Scientist: The target is a DUF359-containing protein from a mine drainage metagenome.

Target sequence: MPPGSTPSASSEETAWAVPESLRPDLARRYAPVHSGAEADREMHLLTDFSTCGDVVTANALRIGKVPFIGVIDHVTRRDRPVEPGLLAPLAIRGRRVVRNPAGMLTQRLRDAVREMVGTGGGLLEVEGEEDLASLALVESLPSGATVIYGIPGEGASFVRVNAASKENVRKLIDRMELRKVRLGD

Starting binder: MKFTVEEVLELMKINAKTAYRLFDEYEKEGSKEGKKKYEEVKALNIIIQQFAYKLLHEAKKAE

Here is the predicted structure of the unmutated complex.
């Protein structure tokens, strides 16, 4: 850090903490849920979609459907990597790694998604909890896109991005608690 | 030679309908020929999607 500069803007960062009372609403079904071959068939019909979660991202790629943005857990990639070639069609359009601690939605995650929407998408690897990236995807993607995220034990939810789903996401974020956090570089 | 975003999206829709039909036929019949056709359409879809996403990005830069 250069001498005489203002304190780094990254010394504290904005984040929205998820209160435990909100978690049931975040887990609630807001859109059709598909699994197995039905989910594969539904993905084949889509022309503009993004995925949030290791399983849904890998499943799309295995059937030859490349998400506009695919979000995966960075730790899972290192500890039990998806086959190296599987992610290549996604990663070639761009790749980012972003820290997002458990239990919160950070400004840097929201910003990374918004910027990727503007620069052509690609692979977003999250250090921490990637589940909340689905909210960032809905808020930033243009209407008409679809966001697919996994629901443990049930399959994948297929959320159409539109004014209603964007408003729903806004309301969920409004119920979160604003925090200042230190994440580092 | 340039394709419009609309033309590429239409090509993606046609390819997607083809992939869905072949996937359904492959799963129901389990034939080696159906599997081969499905794999070919799947590979083609990857190429088309890469091209479509590139054009969408270039169209946004032009605006």

Colleague: All structures and effects on binding here are computed predictions, not laboratory measurements.

Scientist: What does Q50L do, in the binder's second helix?

Colleague: Gln50 hydrogen-bonds to the target's Arg93 and Pro89 backbone. The swap is predicted to strengthen binding greatly, so this variant becomes the parent. Leucine rests against those same residues, suggesting that the proline ring and arginine's hydrocarbon stem suit a nonpolar partner. Binder Gln49 also gains a hydrogen bond to the target's Gly64 backbone, while the first helix loses some contacts.

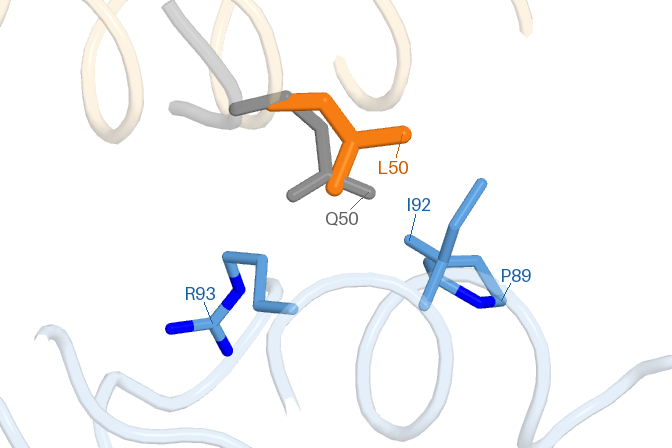
Q50L near target Pro89, Ile92 and Arg93, with the old side chain gray, the new one orange and target residues blue. Dashes in these pictures mark polar contacts in a single prediction; a bond that most other predictions lack is treated as absent in the text.

Scientist: And F23H, in the first helix?

Colleague: Phe23 lies against target His44. With histidine, the modelled interaction gets much weaker. The new ring still touches His44 and also reaches target Asp40, so the contacts don't explain the drop.

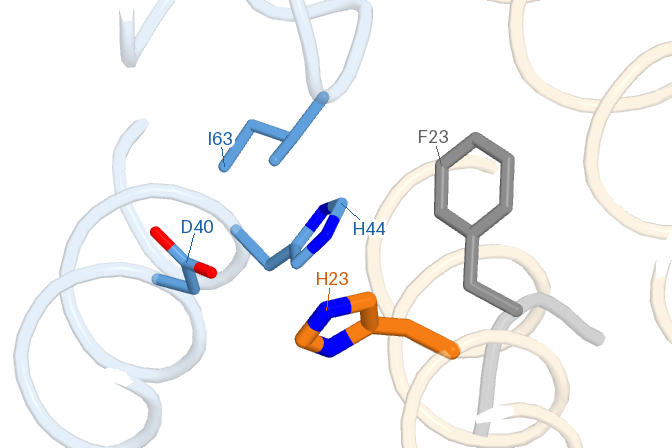
F23H with target Asp40, His44 and Ile63.

Scientist: What about K60R, near the end of the second helix?

Colleague: Lys60 has no consistent contact with the target. Predicted binding is improved, and the swap joins the parent. Arg60 forms a salt bridge with target Asp48 and touches target Pro142, while binder His57 gains contact with target Gly120. The charge stays the same, so arginine's longer reach and broader tip probably matter.

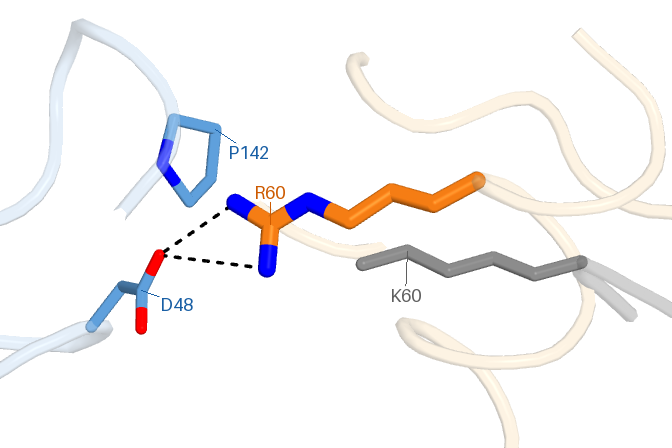
K60R with target Asp48 and Pro142.

Scientist: How does F51I fare?

Colleague: Phe51, also in the second helix, makes no lasting target contact. Predicted binding is essentially unchanged. Isoleucine doesn't engage the target either, which is probably why, and the parent keeps phenylalanine.

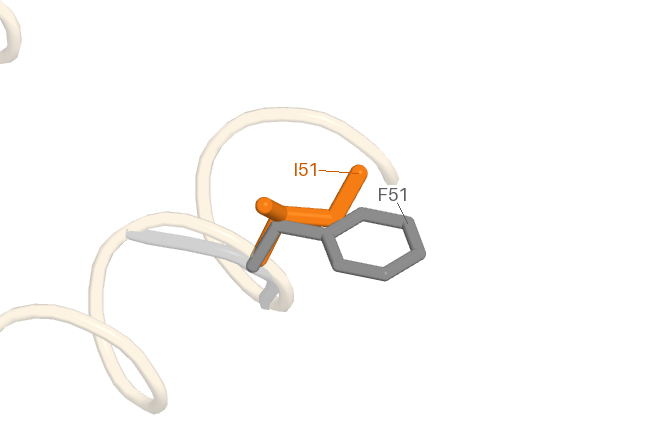
F51I, with no target residue close enough to draw.

Scientist: What happens with Y53V?

Colleague: Tyr53, in the second helix, hydrogen-bonds to the backbone of target Thr47, Val66 and Phe68, and nestles against Val66, Pro67, Phe68 and Arg93. This variant is a far poorer predicted binder. It has no reliable placement on the target, so its contacts can't be described. Valine may be too short to fill the site.

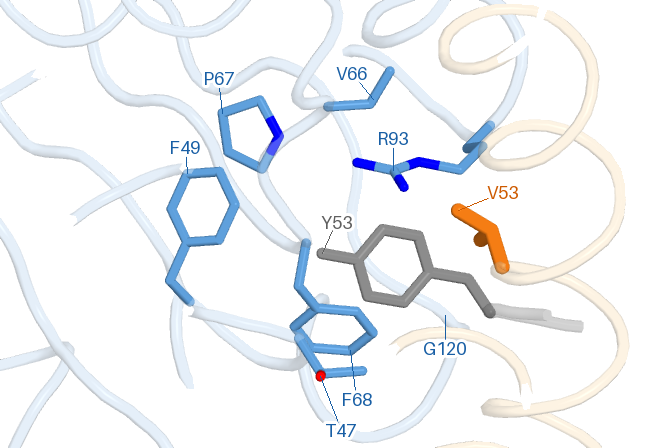
Y53V with target residues including Thr47, Val66, Pro67, Phe68 and Arg93.

Scientist: And K13R?

Colleague: Lys13, in the first helix, touches target Thr47. The modelled interaction stays about as strong, and lysine remains. Arginine makes the same contact and apparently finds no additional partner here.

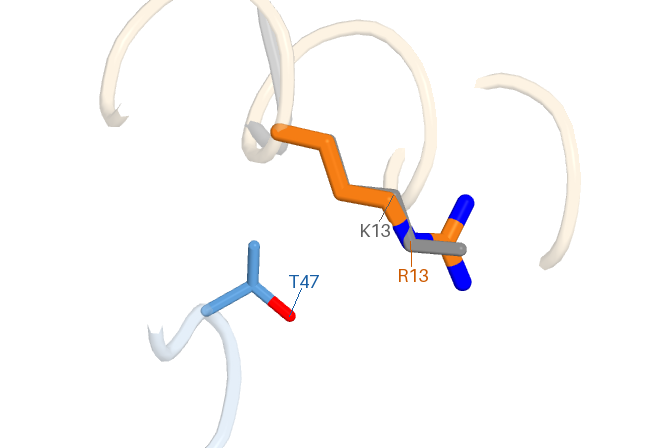
K13R beside target Thr47.

Scientist: What does F23Q do?

Colleague: The parent still has Phe23 against target His44. The variant is expected to be a stronger binder and becomes the new parent. Gln23 hydrogen-bonds to the target's Ile63 backbone, although binder Asn45 loses its bond to the target's Gly64 backbone. The new bond may help, or a flexible chain may simply fit better than the rings of phenylalanine and histidine.

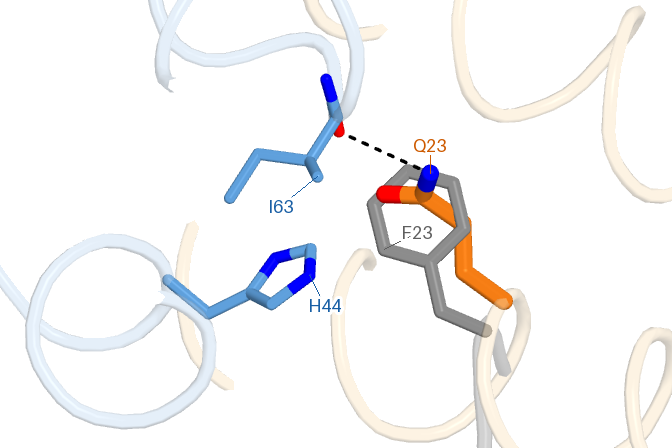
F23Q with target His44 and Ile63.

Scientist: How about H57F?

Colleague: His57, in the second helix, sits against target Thr119 and Gly120. The swap is predicted to weaken binding sharply. Phenylalanine keeps those contacts and adds target Gly118, but binder Tyr20 loses target Leu45, and binder Tyr53 loses its bond to target Thr47. The bulkier, nonpolar ring may nudge the binder out of position.

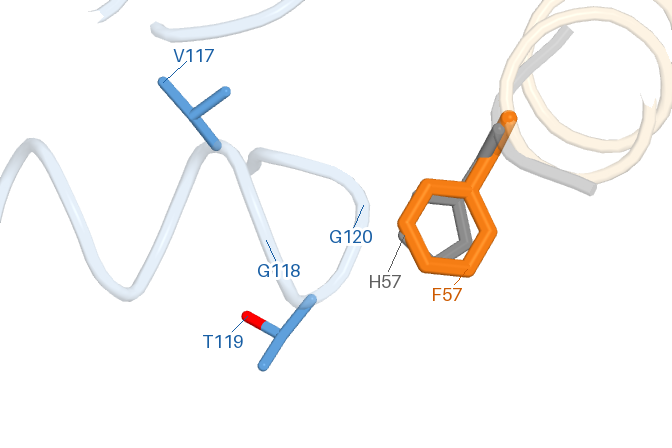
H57F with target Val117, Gly118, Thr119 and Gly120.

Scientist: What comes of Y53M?

Colleague: It replaces the tyrosine that bonds to the target's backbone and lies along the target's Val66 to Phe68 loop and Arg93. Predicted binding is about the same, so tyrosine stays. Methionine touches Val66 and Arg93 without any of those hydrogen bonds. Set beside valine's result, this suggests that a long, largely nonpolar side chain matters more than the bonds.

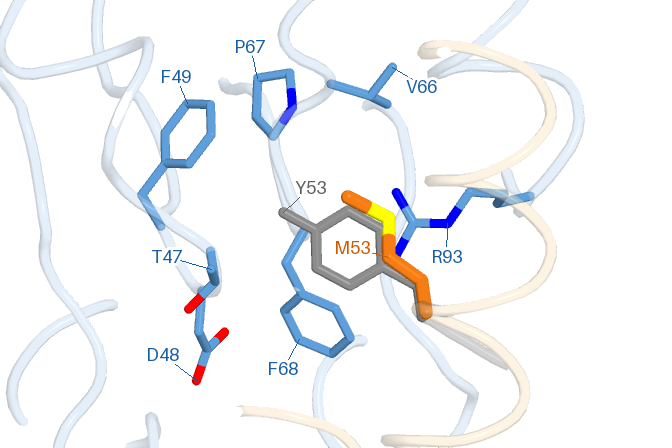
Y53M with target residues including Val66, Pro67, Phe68 and Arg93.

Scientist: And L9Y, early in the first helix?

Colleague: Leu9 only grazes target Thr47 and Asp48. The variant is a comparable predicted binder and isn't carried forward. Tyrosine leans on Asp48 and hydrogen-bonds to it, but at the edge of the interface that bond may do little more than replace one to water.

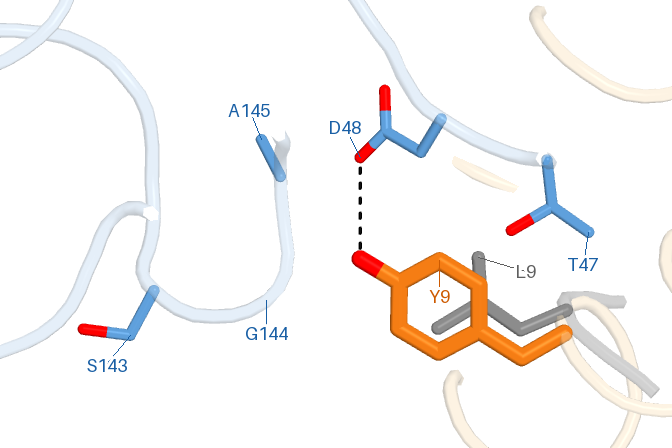
L9Y with target Thr47, Asp48, Ser143, Gly144 and Ala145.

Scientist: What is the effect of Y20E?

Colleague: Tyr20, in the first helix, lies across the target helix at Arg41, His44 and Leu45. Predicted binding is reduced. Glutamate retains only His44, and binder Tyr53 loses its bond to target Thr47. A broad ring probably covers this surface better than a smaller, charged group, which forms no salt bridge with Arg41.

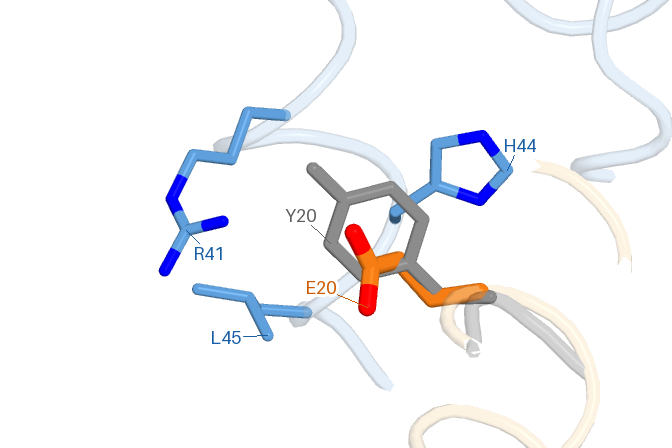
Y20E with target Arg41, His44 and Leu45.

Scientist: How does L56S turn out?

Colleague: Leu56, in the second helix, rests on target Asp48. The variant is expected to be a much weaker binder. Serine has no stable target contact, and distant contacts shift: binder Gln23 switches from target Ile63 to Asp40 and His44, while binder Tyr20 and Gln49 lose target Leu45 and Gly64, respectively. Leucine's bulk may seat the binder, and serine is also less favorable in a helix.

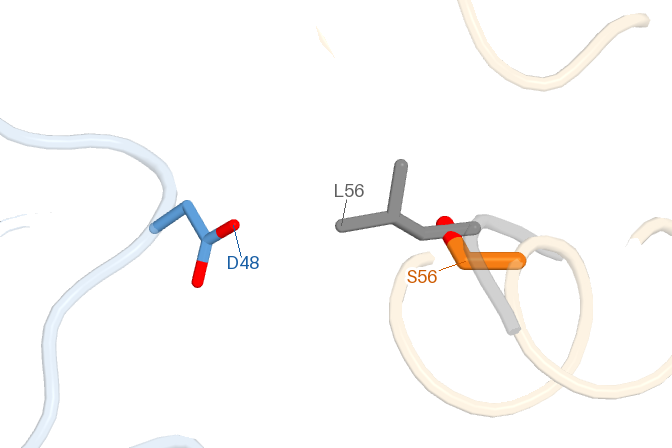
L56S beside target Asp48.

Scientist: What about K42E?

Colleague: Lys42, in the second helix, hydrogen-bonds to the target's Arg62 backbone and touches its Ile63 and Gly64. The modelled interaction gets far weaker. Glutamate contacts only Gly64, bonding to its backbone, and binder Gln23 loses its bond to Ile63. A target helix ends here, and its exposed carbonyl oxygens probably favor a positive hydrogen-bond donor over a negative charge.

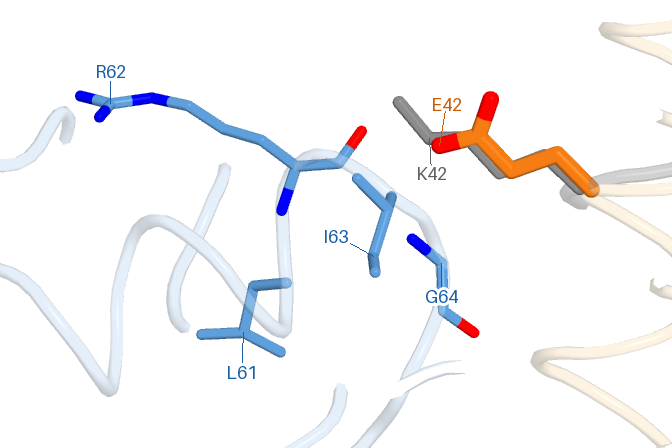
K42E with target Leu61, Arg62, Ile63 and Gly64.

Scientist: And Q49A?

Colleague: Gln49, in the second helix, hydrogen-bonds to the backbone of target Gly64 and Val66 and lies against Val66. The swap is predicted to weaken binding. Alanine still touches Val66, but its methyl group cannot make those bonds, which likely accounts for the decline. Binder Tyr53 also loses its bond to target Thr47.

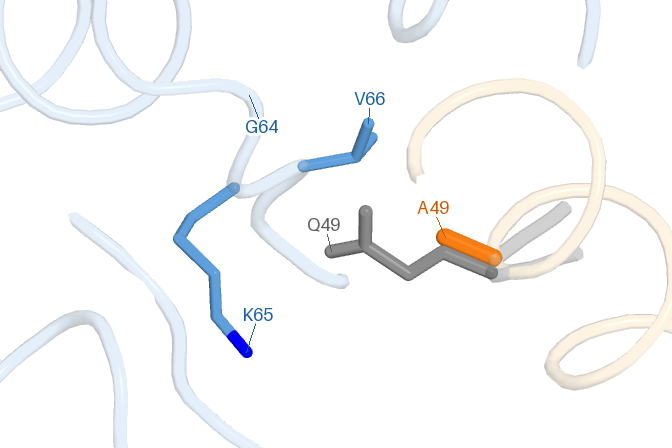
Q49A with target Gly64, Lys65 and Val66.

Scientist: What does Q23M do?

Colleague: Gln23 bonds to the target's Ile63 backbone. Predicted binding is effectively unchanged, so glutamine stays. Methionine gives up that bond and touches target His44 instead. Glutamine's advantage over the rings may therefore come more from its slim, flexible shape than from its hydrogen bond.

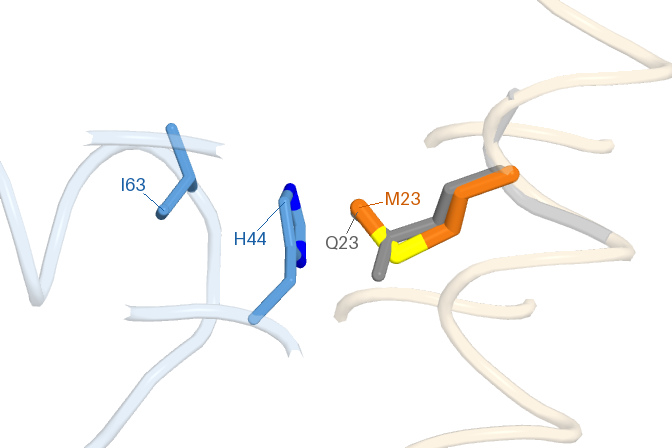
Q23M with target His44 and Ile63.

Scientist: Which variant is best overall?

Colleague: F23Q+Q50L+K60R, a far better predicted binder than the starting design.

Its sequence: MKFTVEEVLELMKINAKTAYRLQDEYEKEGSKEGKKKYEEVKALNIIIQLFAYKLLHEARKAE

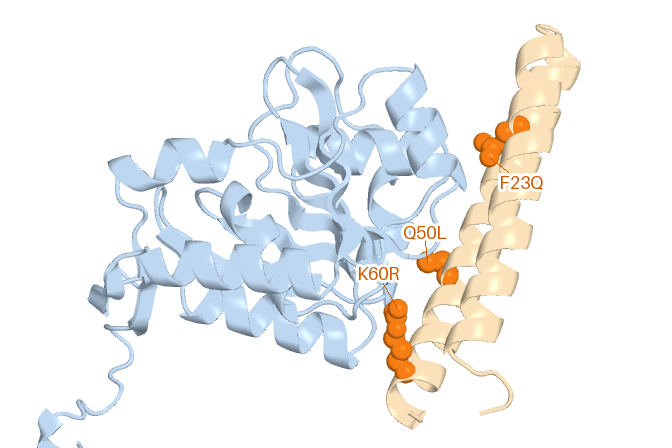
The final complex, with the target pale blue, the binder pale orange and the F23Q, Q50L and K60R side chains as orange spheres.

Scientist: So what does this target want from a binder?

Colleague: The predictions favor an interface carried mainly by the binder's second helix. Lys42 and Gln49 supply hydrogen bonds to the target backbone from Arg62 to Val66. Nonpolar Leu50 covers target Pro89 and Arg93, and position 53 needs reach, as tyrosine or methionine provides. Leu56 and Arg60 bring bulk and positive charge to target Asp48, while His57 fits beside target Thr119 and Gly120. On the first helix, the predictions favor aromatic Tyr20 and a flexible glutamine or methionine at 23.

They disfavor glutamate at binder positions 20 and 42, short side chains at 49, 53 and 56, histidine at 23 and phenylalanine at 57. Extra contacts alone don't ensure stronger predicted binding, as the swaps at 9 and 57 show.